Designing a nanobody against a bleomycin resistance protein

Our target is a bleomycin resistance protein from Bacteroidota.

Target sequence: MLTSINPKLPMRNKAASREFYIEKLGFSFFGNADYDGYLMVEKESIQIHFFEFKELNPLENYGQVYIRTNNIEDWYKLAIDMNLMLPKAGHLEIKPWGMKEFSLLDPDHNLLTFGQDI

Starting nanobody, numbered sequentially rather than by an antibody scheme: QVQLQESGGGLVQAGGSLRLSCAASGTISRFIAHGWYRQAPGKERELVAGITSDGSTYYADSVKSRFTISRDNAKNTVYLQMNSLKPEDTAVYYCAAWVYGIHITEYWGQGTQVTVSS

Predicted structure:
Amino acid sequence: MLTSINPKLPMRNKAASREFYIEKLGFSFFGNADYDGYLMVEKESIQIHFFEFKELNPLENYGQVYIRTNNIEDWYKLAIDMNLMLPKAGHLEIKPWGMKEFSLLDPDHNLLTFGQDI
Amino acid sequence: QVQLQESGGGLVQAGGSLRLSCAASGTISRFIAHGWYRQAPGKERELVAGITSDGSTYYADSVKSRFTISRDNAKNTVYLQMNSLKPEDTAVYYCAAWVYGIHITEYWGQGTQVTVSS
Repeated sequence: MLTSINPKLPMRNKAASREFYIEKLGFSFFGNADYDGYLMVEKESIQIHFFEFKELNPLENYGQVYIRTNNIEDWYKLAIDMNLMLPKAGHLEIKPWGMKEFSLLDPDHNLLTFGQDI
Repeated sequence: QVQLQESGGGLVQAGGSLRLSCAASGTISRFIAHGWYRQAPGKERELVAGITSDGSTYYADSVKSRFTISRDNAKNTVYLQMNSLKPEDTAVYYCAAWVYGIHITEYWGQGTQVTVSS
């Protein structure tokens, strides 16, 4: 039996990723040690991991996750109140595939899409 | 780069029909979905009908059984057949498309006016 899966996304600067996920989005640090070149964060039942890749070109970053939630309006309000970066197509909208969604870009242009069943 | 152009709007008597067309120009490498949205004066934009790449469709409750979305893959054109039109259907209708890339990219048309007189 498989028990879990956690995405691993690139980051150029660990301090920037900590600020975005922990200070602004309210995730917590995860792990027994603070490993160099690696970051693990968690919120409720989900974890996201980051590996250092200083040469990453953010405009070519395909890193992304889909985060399902039952309180999407609260997350959208947080994103707006914290002045987080939304891509042009990232504002809260009902989509033709039966989801209400919005998206964020983290400091490395990893795409976080939040989705809720309609 | 994709451009969407709506056509087929206009003035129609209640009970009448109109067929909207949304022609896509440019290269669409991997489309995800198309949608028709509408916005009446003083109201928020709403999804009216959607069609995904696998052919699944969505309709808002207010238009079910009266509106039909369809797509002609050869012409890169999406249609909205609107029957039994009501004054409440008066709005600017927008075509939208979602295309897979590094991030999902959305494209919007300029809109076409539909006016239903009683």

All the structures and binding effects we discuss are computed predictions, with no laboratory measurement behind them.

We begin in the binder's CDR3 with Thr105→Glu, which is predicted to bind the target more tightly than the starting design. Neither the threonine nor the glutamate keeps a steady contact with the target, so the contacts don't explain the gain. The added negative charge might act at a distance or influence how the loop sits, but that is conjecture. We keep Glu105, and this variant becomes the working design.

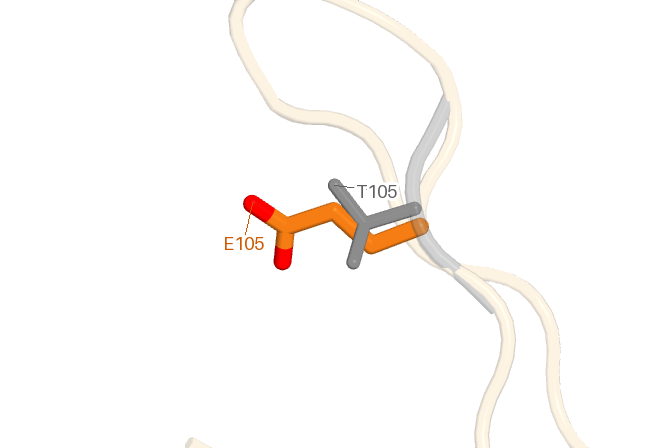
Thr105→Glu, with the old side chain in gray and the new one in orange; target residues would be blue, but none is near enough to be drawn. Only one of the repeated predictions is pictured each time, with dashes for its possible hydrogen bonds; the text goes by what most predictions agree on, which may be fewer bonds.

The swap Ile51→Met, in CDR2, matches the working design in the predictions. Isoleucine only grazes the target's Pro96, and methionine does the same. We have traded a branched hydrophobic side chain for a more flexible one at a position that seems to contribute little directly. Ile51 stays.

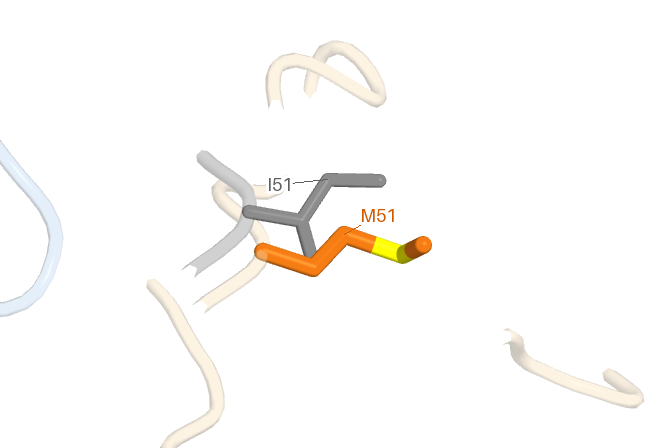
Ile51→Met, with no target residue close enough to appear.

One would expect the Ile102→Leu variant to bind about as tightly as the working design. This CDR3 residue rests against Glu60 and Tyr62 in a target loop, and leucine, an isomer of isoleucine, reaches the same partners. Elsewhere, the binder's Tyr58 loses contact with the target's Ile118, with no evident net cost. The exact branching at 102 appears to matter little, and we stay with isoleucine.

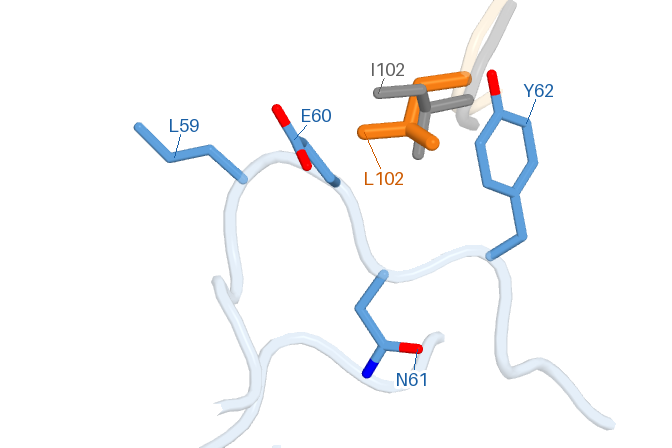
Ile102→Leu beside target residues Leu59, Glu60, Asn61 and Tyr62.

With Ile102→Trp at the same position, the prediction is looser binding. Tryptophan still meets the target's Tyr62 but gives up Glu60, and next door the binder's His103 loses its hydrogen bond to the backbone of target His109. A plausible reading is that the broad, rigid indole cannot settle where an aliphatic chain does, and disturbs its neighbour as well. Ile102 remains.

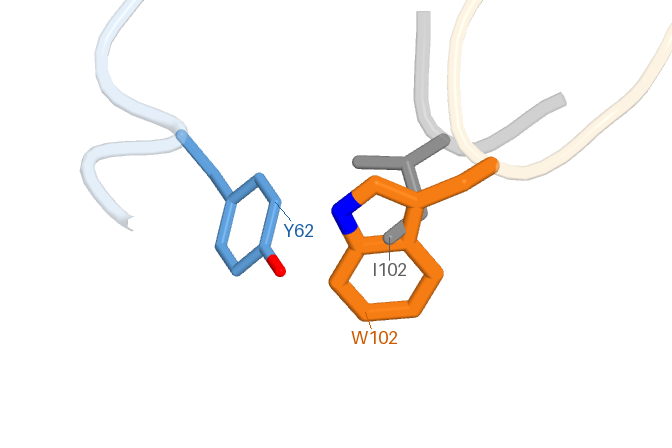
Ile102→Trp near the target's Tyr62, with the old binder laid onto the new pose.

Further along CDR3, Ile104→Leu is predicted to outperform the working design. The isoleucine only brushes the target's Ala89, whereas the leucine lies against the target's Trp97, a loop residue already contacted by the binder's Ile32, Ala33, Thr52 and Trp98. Leucine branches one carbon farther from the backbone than isoleucine does, and that shape probably lets it bring hydrophobic surface to the indole ring. Leu104 joins Glu105 in the working design.

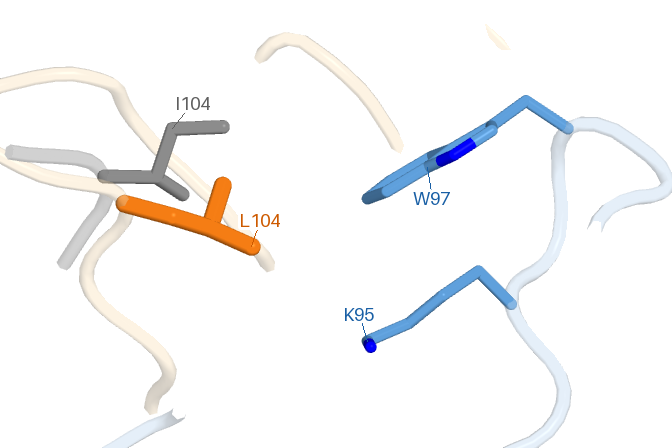
Ile104→Leu with the target's Lys95 and Trp97.

One would expect Glu106→Arg, a charge reversal in CDR3, to leave binding about where it is. The glutamate sits against the target's Ala89, while the arginine forms a salt bridge with the target's Glu93. But the binder's framework Arg45 loses its own salt bridge to that same residue, and the binder's Tyr37 loses both its contact with Glu93 and its hydrogen bond to the backbone of target Ile94. In return, the binder's Leu47 picks up target Lys95 and Pro96, and its Tyr58 picks up Ile94. The gains and losses appear to cancel, which is why a new salt bridge has to be judged along with whatever it displaces. We keep Glu106.

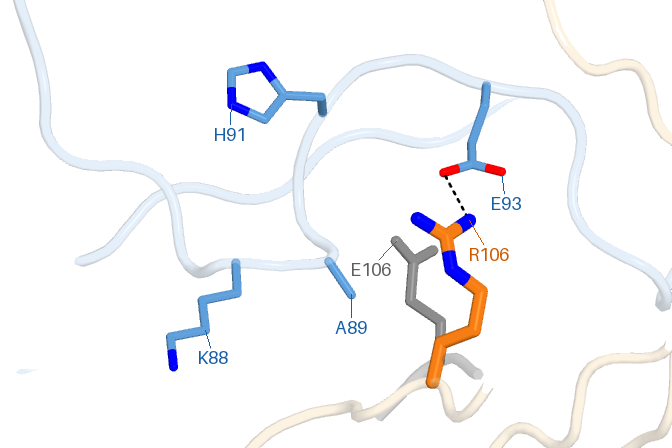
Glu106→Arg among target residues Lys88, Ala89, His91 and Glu93.

As for Glu106→His, it too is predicted to bind much like the working design. Histidine keeps the contact with the target's Ala89, leans on Lys88 and makes a hydrogen bond to that lysine's backbone. The binder's Leu47 gains target Pro96 and its Tyr58 gains Ile94 and Gly98, while its Tyr37 comes away from Glu93. So we have a richer set of contacts without a better result, and the contacts alone don't tell us why. Glu106 stays.

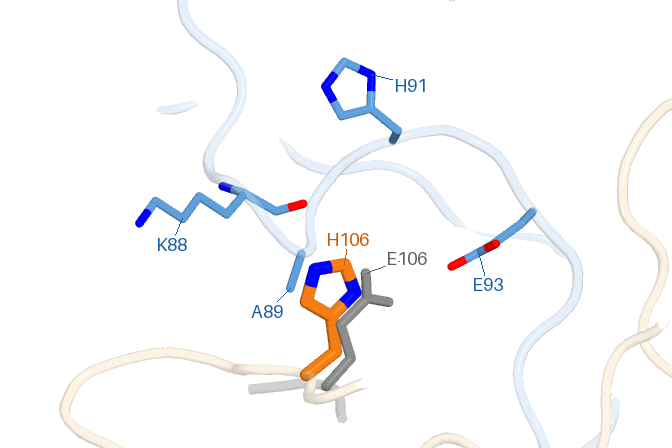
Glu106→His, shown with the target's Lys88, Ala89, His91 and Glu93.

The swap Trp98→Ile, near the start of CDR3, underperforms the working design in the predictions. The binder's tryptophan spans target Lys95, Pro96 and Trp97, where a strand runs into a loop. Isoleucine holds on to Pro96 and Trp97 but no longer reaches Lys95. New contacts elsewhere, from binder Leu47, Tyr58 and His103 to target Pro96, Gly98 and Leu105 respectively, do not make up the difference. A flat aromatic face can lie along the hydrocarbon part of a lysine, and a short, branched side chain probably cannot cover the same ground. We leave the swap behind.

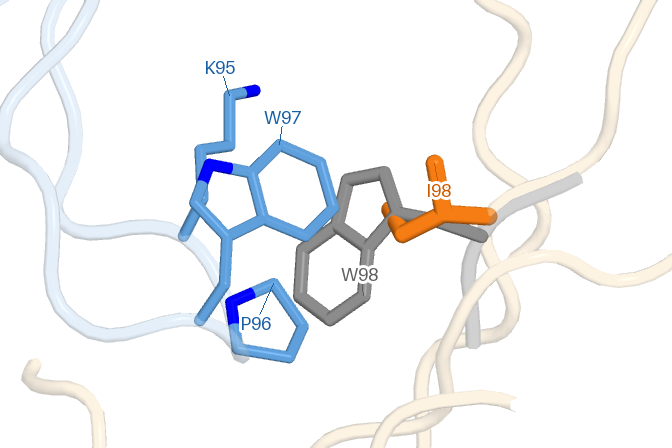
Trp98→Ile against the target's Lys95, Pro96 and Trp97.

One would expect the Gly35→Tyr variant to bind far more weakly than the working design. This glycine, at the end of CDR1, makes only glancing contact with the target's Pro96. With tyrosine there, the model finds no reliable placement of the binder on the target, so we have no new contacts to read. The likely inference is that a large ring takes up room needed by Pro96 or by neighbouring binder side chains. Gly35 is retained.

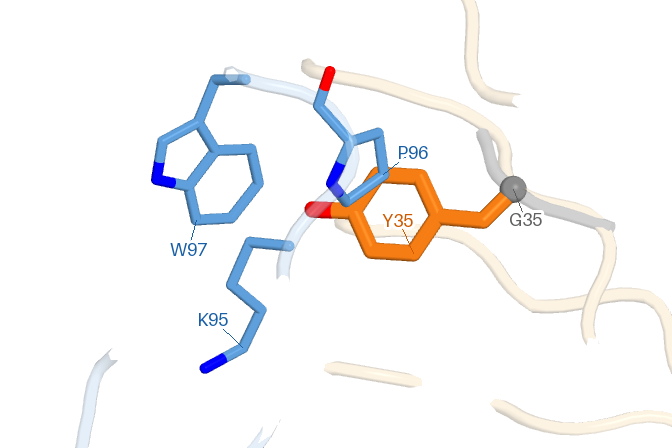
Gly35→Tyr, with the variant laid onto the earlier design's pose beside target Lys95, Pro96 and Trp97.

Turning to Gly50→Pro in CDR2, the prediction is a looser hold on the target. This glycine also just skims the target's Pro96, and the proline makes real contact with it. That extra contact evidently doesn't pay. Proline adds bulk, restricts the backbone and removes an amide hydrogen, and any of these could be costly where glycine fits. We keep Gly50.

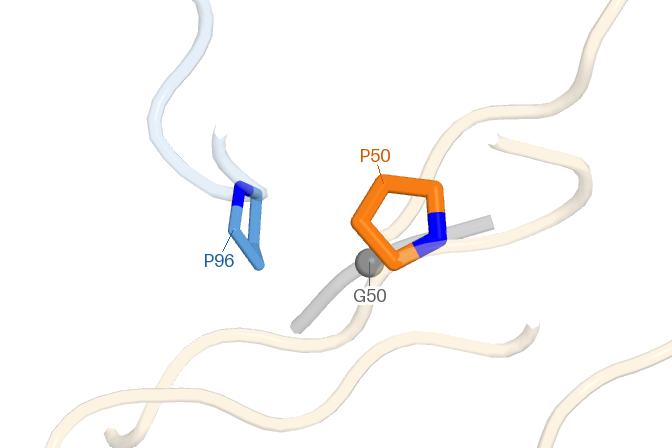
Gly50→Pro next to the target's Pro96.

Back in CDR3, Trp98→Tyr is predicted to outperform the working design. Tyrosine covers the same stretch of the target as tryptophan did: Lys95, Pro96 and Trp97. Since the partners are unchanged, they don't account for the improvement. Perhaps the narrower ring fits more comfortably while still being long enough to reach Lys95, which isoleucine was not. The working design now carries Tyr98, Leu104 and Glu105.

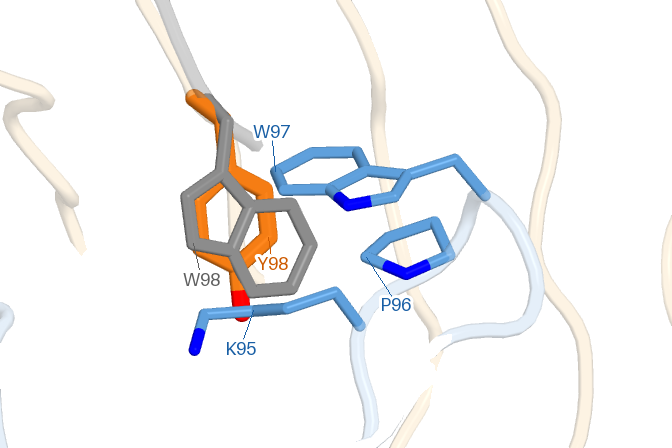
Trp98→Tyr alongside target residues Lys95, Pro96 and Trp97.

One would expect Tyr98→His to bind far more weakly than this new working design. Histidine keeps the target's Pro96 and Trp97 but, like isoleucine, loses Lys95. The effects spread: binder Tyr37 loses its hydrogen bond to the backbone of target Ile94, binder His103 leaves target Leu111, and binder Leu104 leaves target Trp97. There are additions, with binder Leu47 meeting target Pro96, binder Ile102 meeting target Asn61, and the backbone of binder Gly101 hydrogen bonding to target Gln64, but they do not compensate. Being aromatic seems insufficient here, as the imidazole is probably too small and too polar for this patch. Both residues that reach Lys95 fare better than those that miss it, and Tyr98 stays.

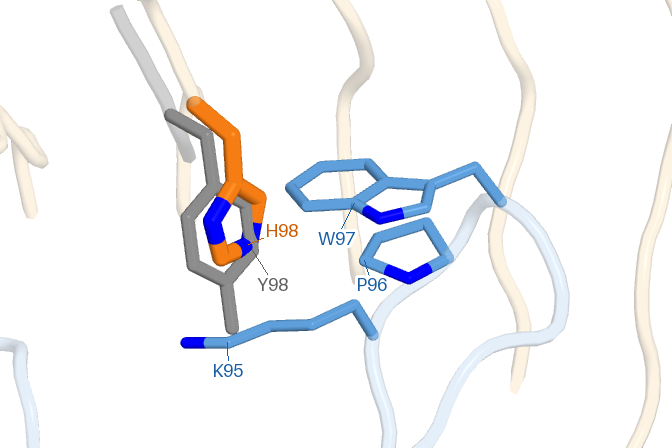
Tyr98→His with the target's Lys95, Pro96 and Trp97.

For Ile28→Thr, in CDR1, predicted binding is much the same as for the working design. Neither side chain has a lasting contact with the target, so making this position smaller and more polar appears to go unnoticed at the interface. We carry on with Ile28.

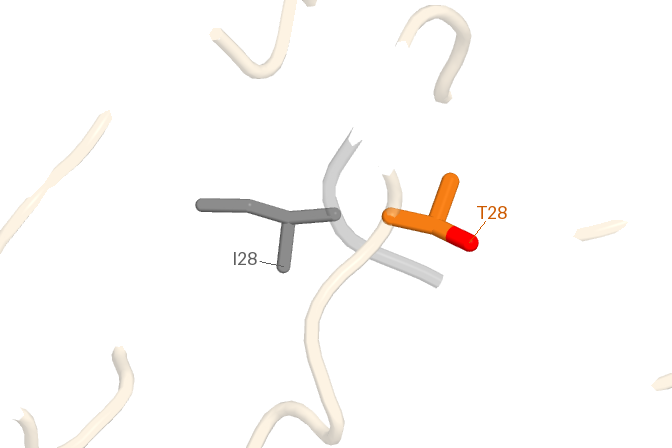
Ile28→Thr, with no target residue in drawing range.

The swap Glu106→Tyr is predicted to underperform the working design. Tyrosine keeps the glutamate's contact with the target's Ala89 and adds Lys88, though without the backbone hydrogen bond that histidine made. The contacts don't explain the decline. Arginine and histidine were tolerated, although in the earlier Trp98 background, so losing the negative charge is unlikely to be the whole story. A large ring with no new polar bond may simply suit this spot poorly. Glu106 remains.

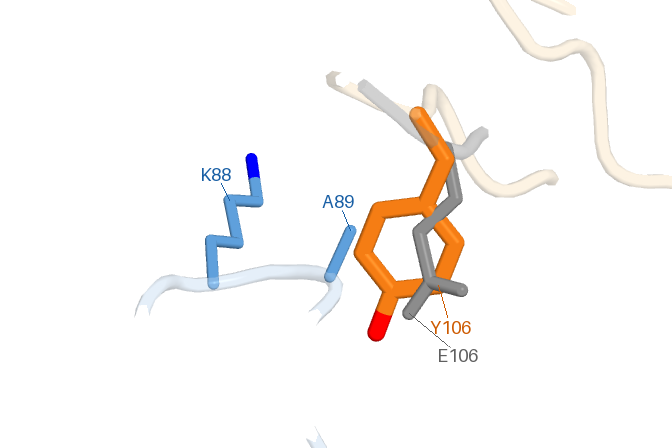
Glu106→Tyr beside the target's Lys88 and Ala89.

One would expect the Gly50→Asn variant to bind far more weakly than the working design. Where glycine lightly met the target's Pro96, asparagine leaves us without a trustworthy model of the complex. Taken with the proline result, this suggests there is little room for a side chain at 50, and a polar amide may be especially unwelcome against a hydrophobic ring. Gly50 stays.

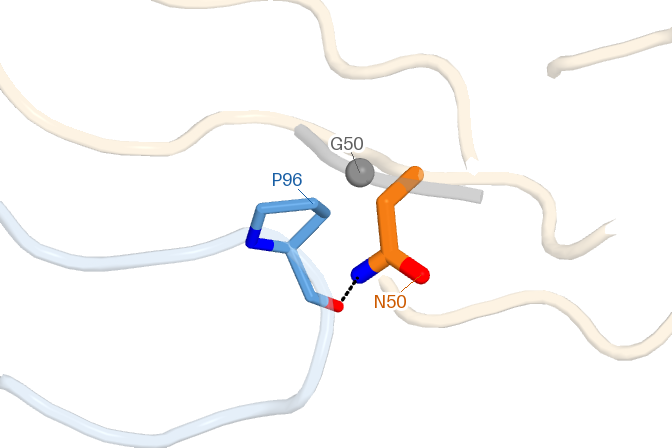
Gly50→Asn near the target's Pro96.

With Thr52→Ile, in CDR2, the binder is predicted to hold the target about as well as the working design does. Both side chains branch close to the backbone, and both rest on the target's Trp97. The binder's Ile32 meanwhile loses its contact with that tryptophan, so any benefit from a more hydrophobic residue at 52 may be offset nearby. We keep Thr52.

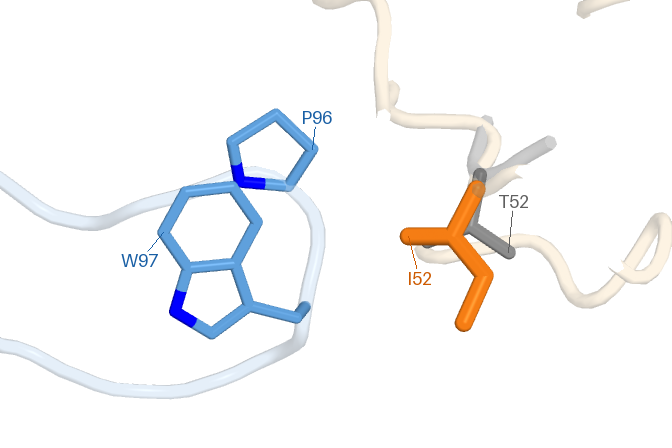
Thr52→Ile with target residues Pro96 and Trp97.

The swap Ile102→Met matches the working design in the predictions. Methionine retains the target's Glu60 and Tyr62 and extends to Leu59, and its backbone forms a hydrogen bond to the target's Gln64. These additions bring no clear gain, perhaps because a flexible chain costs more to hold in place. As with leucine, an aliphatic side chain of similar size is accepted, and Ile102 stays.

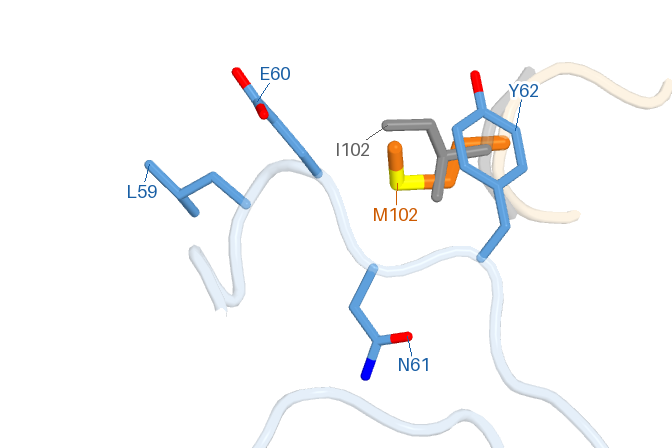
Ile102→Met among the target's Leu59, Glu60, Asn61 and Tyr62.

The best design overall carries Trp98→Tyr, Ile104→Leu and Thr105→Glu, all in CDR3. It is predicted to bind far better than the starting nanobody, and its interface is modelled with confidence.

Final sequence: QVQLQESGGGLVQAGGSLRLSCAASGTISRFIAHGWYRQAPGKERELVAGITSDGSTYYADSVKSRFTISRDNAKNTVYLQMNSLKPEDTAVYYCAAYVYGIHLEEYWGQGTQVTVSS

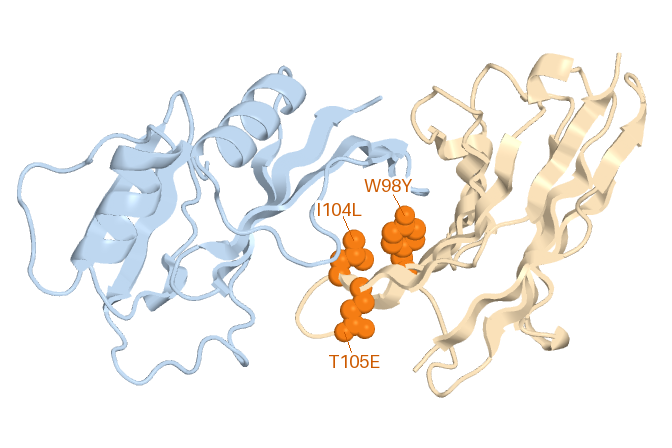
The whole final complex, with the target in pale blue, the binder in pale orange and the side chains that differ from the start as orange spheres.

So what does this target want? The predictions favor a binder built around the target's Lys95, Pro96 and Trp97. At binder position 98 they favor an aromatic ring that spans this whole stretch, with tyrosine ahead of tryptophan. At 104 they favor leucine, which joins binder Ile32, Ala33 and Thr52 around Trp97, and at 52 isoleucine serves as well as threonine. Along the target's adjoining strand, the best model has framework Arg45 in a salt bridge with Glu93, Tyr37 touching Glu93 and hydrogen bonding to the backbone of Ile94, and Leu47 against Ile94. Binder Tyr58 meets target Ile118, and binder His103 meets target Leu111, though none of these supporting residues was itself varied.

The predictions also favor a medium-sized aliphatic side chain at binder position 102, facing target Glu60 and Tyr62, and glutamate over threonine at 105, for reasons the contacts do not reveal. Glutamate, arginine and histidine are all tolerated at 106. They argue against tyrosine at 106, tryptophan at 102, and isoleucine or especially histidine at 98. And they favor leaving the binder's Gly35 and Gly50 alone: these hardly contact the target's Pro96, yet every side chain tried in their place weakens predicted binding.